User: The target is an Actinoallomurus putative restriction endonuclease domain-containing protein, possibly just one domain: MTEVLAMPQDLHSGPWTIDEVVAMPENGSRYELVEGRLVVSPVPAKPHQMASKRLEKFLDAAAPPELEANREVNLQVGADLLVPDVMVATAEVLGGPGQFVESADVVLVAEILSPGNSKFERAWKPQRYAEAGILFYVEVDLSVEPQVTFLRRQGRDYVKVAEAKSGERLEVSRPFPLSFDPGELVGPRRSAG

The starting minibinder is: GSKEYYISIIHKNKGGKQEFTLFLNDGKEEYIVIVYVEKADPDDPNLFRLDLYYEGELKEIRYVKAKDYPELLEKLKEASKELIDRLLQ

Where do they meet?

Model: The binder's first strand pairs with a target strand, its Ile9 and His11 making backbone hydrogen bonds to target Val40 and Leu38. Binder side chains also cover target Leu11, Trp16 and Phe120. All structures and binding changes here come from computation, not measurement. Each design is compared with the baseline, the best so far.

User: Would Y69L make the binder better?

Model: Probably not; predicted binding looks unchanged. Tyr69, in the binder's helix, contacts target Met7, Trp16, Met24 and Leu38. Leucine keeps only Trp16, which also gains a hydrogen bond from binder His11. The ring seems dispensable, but the baseline stays.

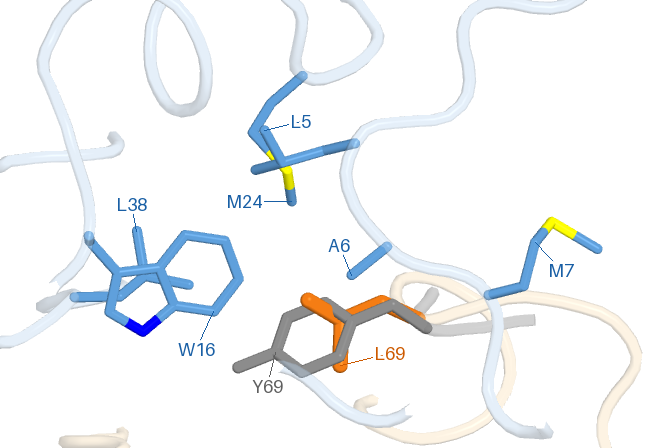
Y69L near target Met7, Trp16, Met24 and Leu38, with the old side chain gray, the new one orange and target residues blue. Only one of the repeated predictions is pictured each time, with dashes for its possible hydrogen bonds; some don't hold up in repeat predictions, and the text doesn't count them.

User: True or false: F23T+N25V binds less tightly than the baseline.

Model: True, it is predicted to bind less tightly. On the binder's second strand, Phe23 lies against target Ser118 and Phe120, while Asn25 hydrogen-bonds to target Pro115's backbone. The variant cannot be placed reliably, so the lost ring, the lost amide or both could be responsible.

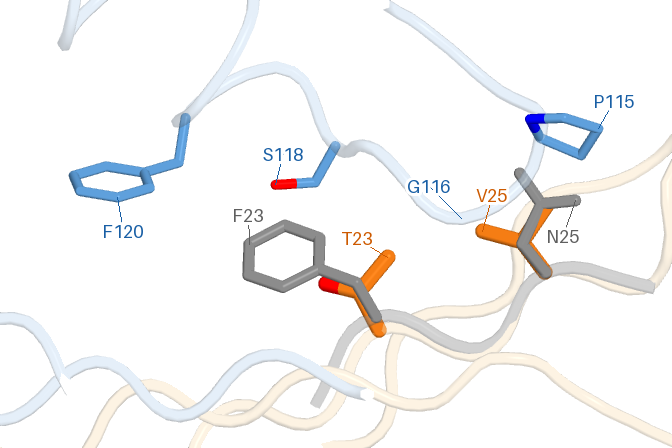
F23T+N25V with target Pro115, Gly116, Ser118 and Phe120.

User: Is binding lower or higher after I7W?

Model: Far lower, by prediction. Binder Ile7, on the pairing strand, only grazes target Pro42. The variant has no trustworthy bound structure; bulky tryptophan may crowd the pairing or disturb the binder's fold.

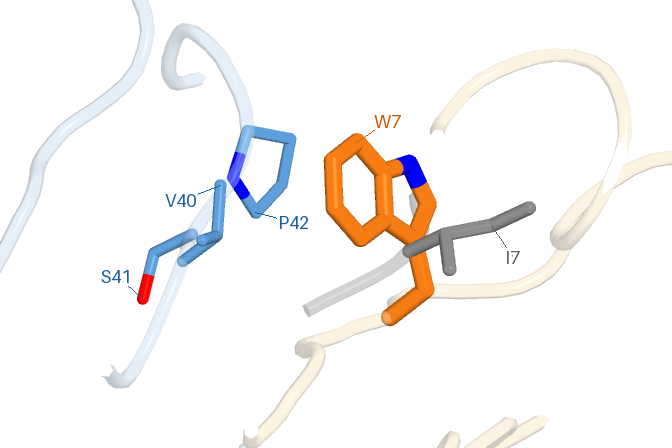
I7W beside target Val40, Ser41 and Pro42.

User: I'm deciding whether to order G27P+P70A. Does it bind better or worse?

Model: Neither; it is expected to be about the same. In a binder loop, Pro27 rests on target Pro115, which glycine hardly reaches, but binder Asn25 loses its hydrogen bond there. Helix position 70 trades a faint touch on target Pro25 for one on Asn27.

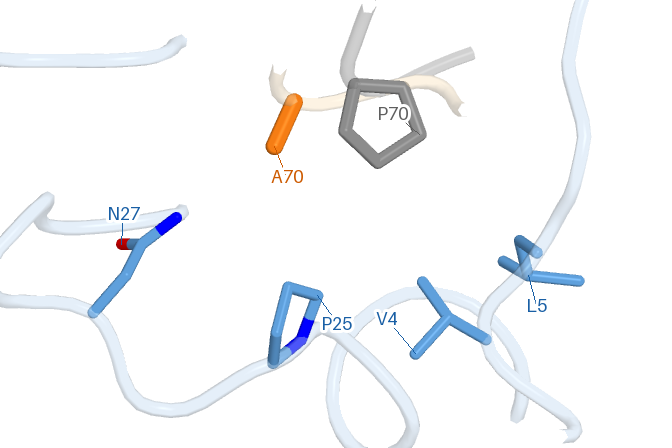
P70A near target Pro25 and Asn27.

User: Is I9K expected to keep, gain or lose binding?

Model: It is likely to lose a great deal. Binder Ile9 pairs with target Val40 through its backbone, and no dependable arrangement emerges with lysine. Lysine has the same backbone groups, so perhaps the strand needs a branched, nonpolar side chain to hold it in place.

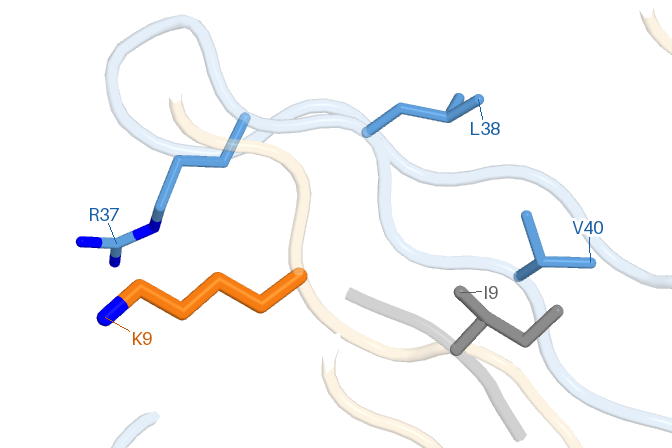
I9K overlaid on the earlier design's pose, with target Arg37, Leu38 and Val40.

User: How does binding shift, if at all, with L73V?

Model: It shifts downward in the prediction. Either residue in the binder's helix only brushes target Val40, yet binder Tyr6, Ile10 and Phe23 lose contact with target Pro115, Val39 and Ser118, respectively. Valine, shorter and less suited to helices, may support the binding face less well.

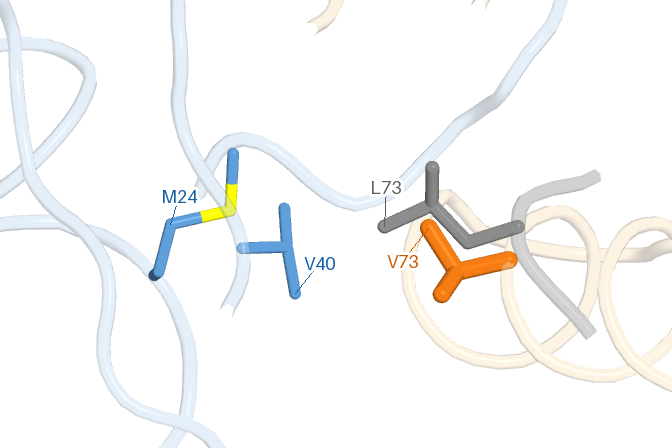
L73V with target Met24 and Val40.

User: Would Q18N make the binder better?

Model: Probably, yes; predicted binding improves. On the binder's second strand, the shorter amide stays against target Leu11 and moves its hydrogen bond from the backbone of target His12 to that of Leu11. Binder Asn13 and Lys39 gain contacts with target Gly14 and Gln9, suggesting a closer fit to this loop. Q18N joins the baseline.

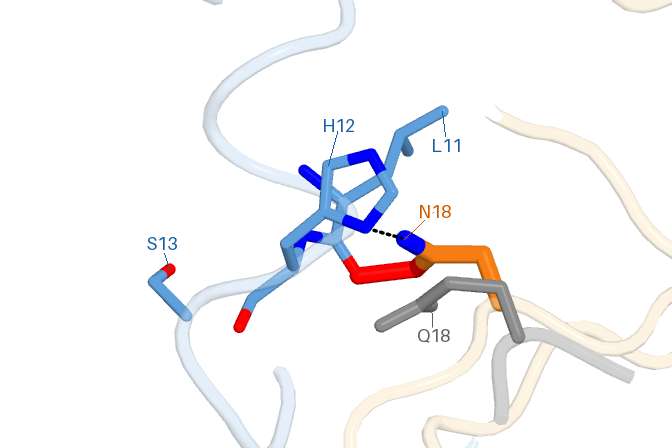
Q18N beside target Leu11, His12 and Ser13.

User: True or false: K12D+Y69L binds less tightly than this baseline.

Model: False; computed binding is roughly equal. Binder position 12 leans on target Arg37 with either charge, and aspartate shows no salt bridge. Binder Leu69 keeps target Trp16 and Met24 while exchanging Leu38 for Met7. Neither mutation is kept.

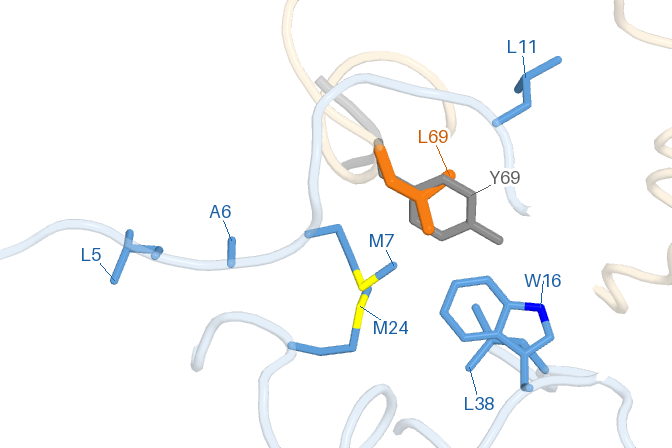
Y69L with target Met7, Trp16, Met24 and Leu38.

User: Is binding lower or higher after N13V?

Model: Higher, as modelled. Asn13, on the binder's first strand, hydrogen-bonds to target Leu11's backbone and touches Gly14. Valine instead lies along target His12, Ser13 and Gly14, while binder Asn18 gains a bond to His12's backbone. Shape may matter more here than a polar group. N13V is carried forward.

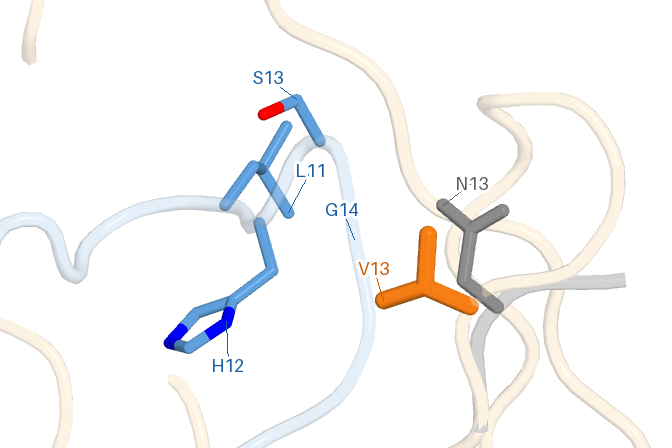
N13V beside target Leu11 through Gly14.

User: Before I order H11D+V13Y, does it bind better or worse?

Model: Neither; the prediction is about the same. Binder Asp11 preserves histidine's packing and hydrogen bond with target Trp16, and its backbone pairing with Leu38. Binder Tyr13 keeps target Gly14 but trades His12 and Ser13 for Pro15, Gly36 and Arg37. The baseline stands.

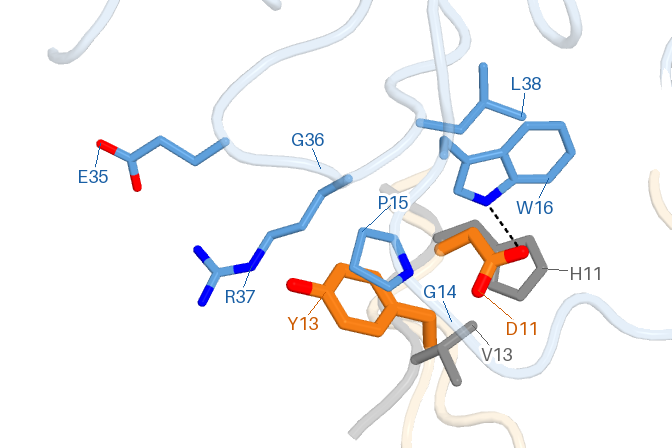
H11D+V13Y with target Gly14, Pro15, Trp16, Arg37 and Leu38.

User: Should I expect Y69F to keep, gain or lose binding?

Model: It is likely to keep it. Binder Phe69 loses target Met7 but still covers Trp16, Met24 and Leu38, so the hydroxyl appears to add little on this nonpolar patch. Tyrosine stays.

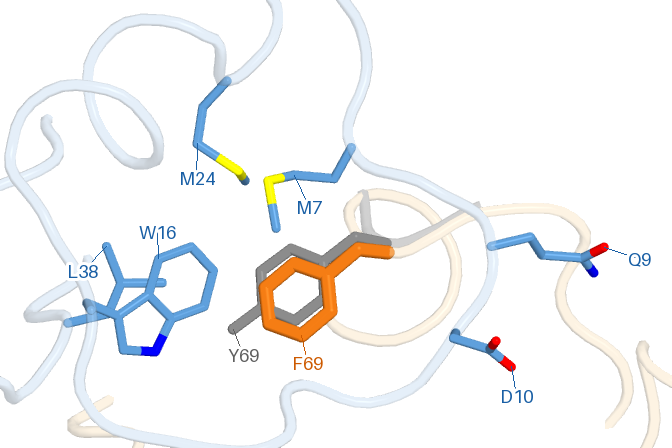
Y69F near target Met7, Trp16, Met24 and Leu38.

User: Does binding shift with I10Y+Y69T?

Model: Predicted binding shifts downward. On the binder's first strand, Tyr10 keeps target Val39 and Phe120, loses Arg37 and hydrogen-bonds to Trp124. Binder Thr69 gives up tyrosine's patch, just skimming target Met24. Small, polar threonine is a plausible cause, but neither mutation is tested alone.

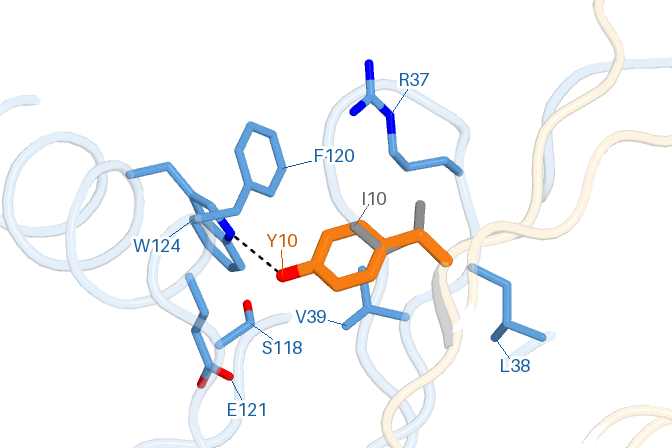
I10Y with target Arg37, Val39, Phe120 and Trp124.

User: Would L72Y improve the binder?

Model: Probably not; modelled binding looks unchanged. From the binder's helix, tyrosine settles against target Leu11, which leucine scarcely reaches in this baseline. The contacts don't explain why that brings no gain, and leucine stays.

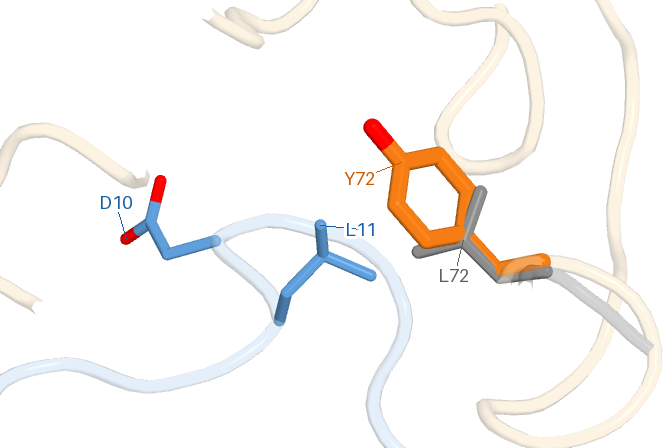
L72Y beside target Asp10 and Leu11.

User: True or false: Y6R+S8M binds less tightly than the baseline.

Model: False; it is predicted to bind more tightly. Both sit on the binder's first strand. Arg6 keeps target Gly116, swaps Ala45 for Pro42 and forms a salt bridge with Glu121. Binder Met8 reaches target Val39, Phe120 and Glu121, whereas serine makes only glancing contacts. Charge pairing, nonpolar burial or both may outweigh the hydrogen bonds lost by binder His11 and Glu30. Both mutations are kept.

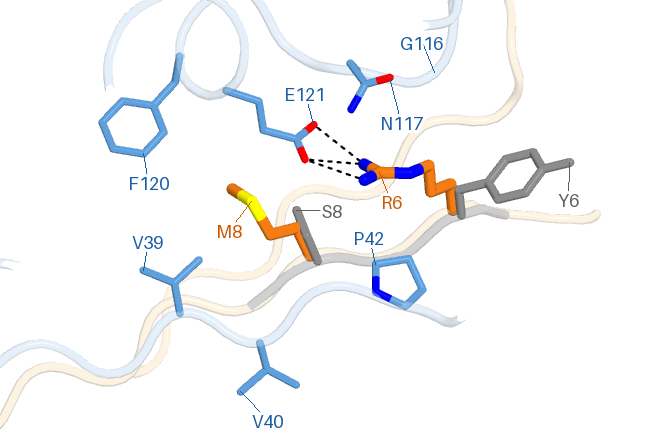
Y6R+S8M with target Val39, Pro42, Gly116, Phe120 and Glu121.

User: Is binding lower or higher after H11A+P70F?

Model: Lower, by prediction. Binder Ala11 still pairs with target Leu38 but no longer covers Trp16. Binder Phe70 keeps target Pro25 and adds Met7, yet nearby binder Tyr69 loses target Met24 and Leu38, and binder Leu73 loses target Val40. Either an uncovered tryptophan or a disturbed helix could explain the drop.

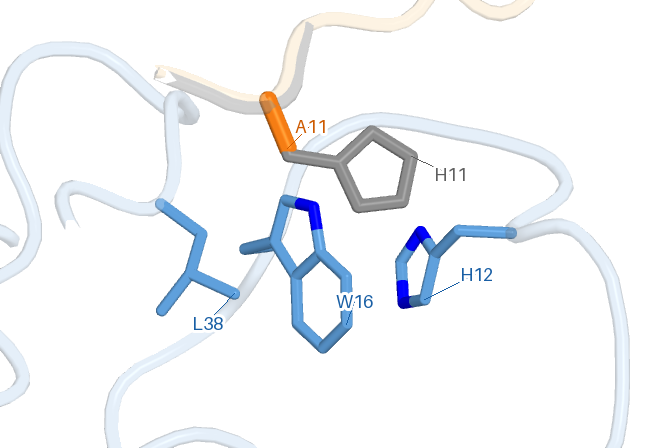
H11A near target His12, Trp16 and Leu38.

User: Which design is best overall?

Model: Y6R+S8M+N13V+Q18N, which has a confidently modelled interface and is predicted to bind far better than the start: GSKEYRIMIIHKVKGGKNEFTLFLNDGKEEYIVIVYVEKADPDDPNLFRLDLYYEGELKEIRYVKAKDYPELLEKLKEASKELIDRLLQ

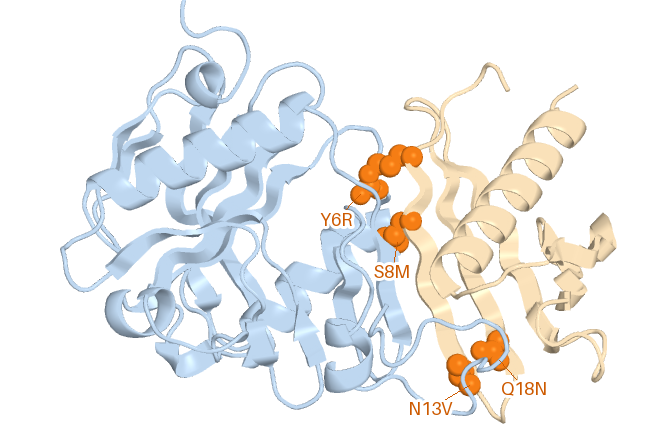
The final complex, with the target pale blue, the binder pale orange and Y6R+S8M+N13V+Q18N as orange spheres.

User: What does this target want from a binder?

Model: The predictions favor a strand paired with target Leu38 and Val40, with binder Met8, Ile10 and Phe23 forming a nonpolar cover over target Phe120, and binder Arg6 meeting target Glu121. Arg6 and Met8 are supported only as a pair. Along the target's Leu11 to Gly14 loop, they favor compact valine at binder position 13 and a short amide at 18. Near target Trp16, binder position 69 accepts tyrosine, phenylalanine or leucine, and 11 seems to need a side chain that reaches the tryptophan.

They disfavor tryptophan at binder position 7 and lysine at 9 most strongly, and also valine at 73. Smaller residues such as Ala11, Thr23 and Thr69, along with Val25 and Tyr10, are suspect, though seen only in combinations.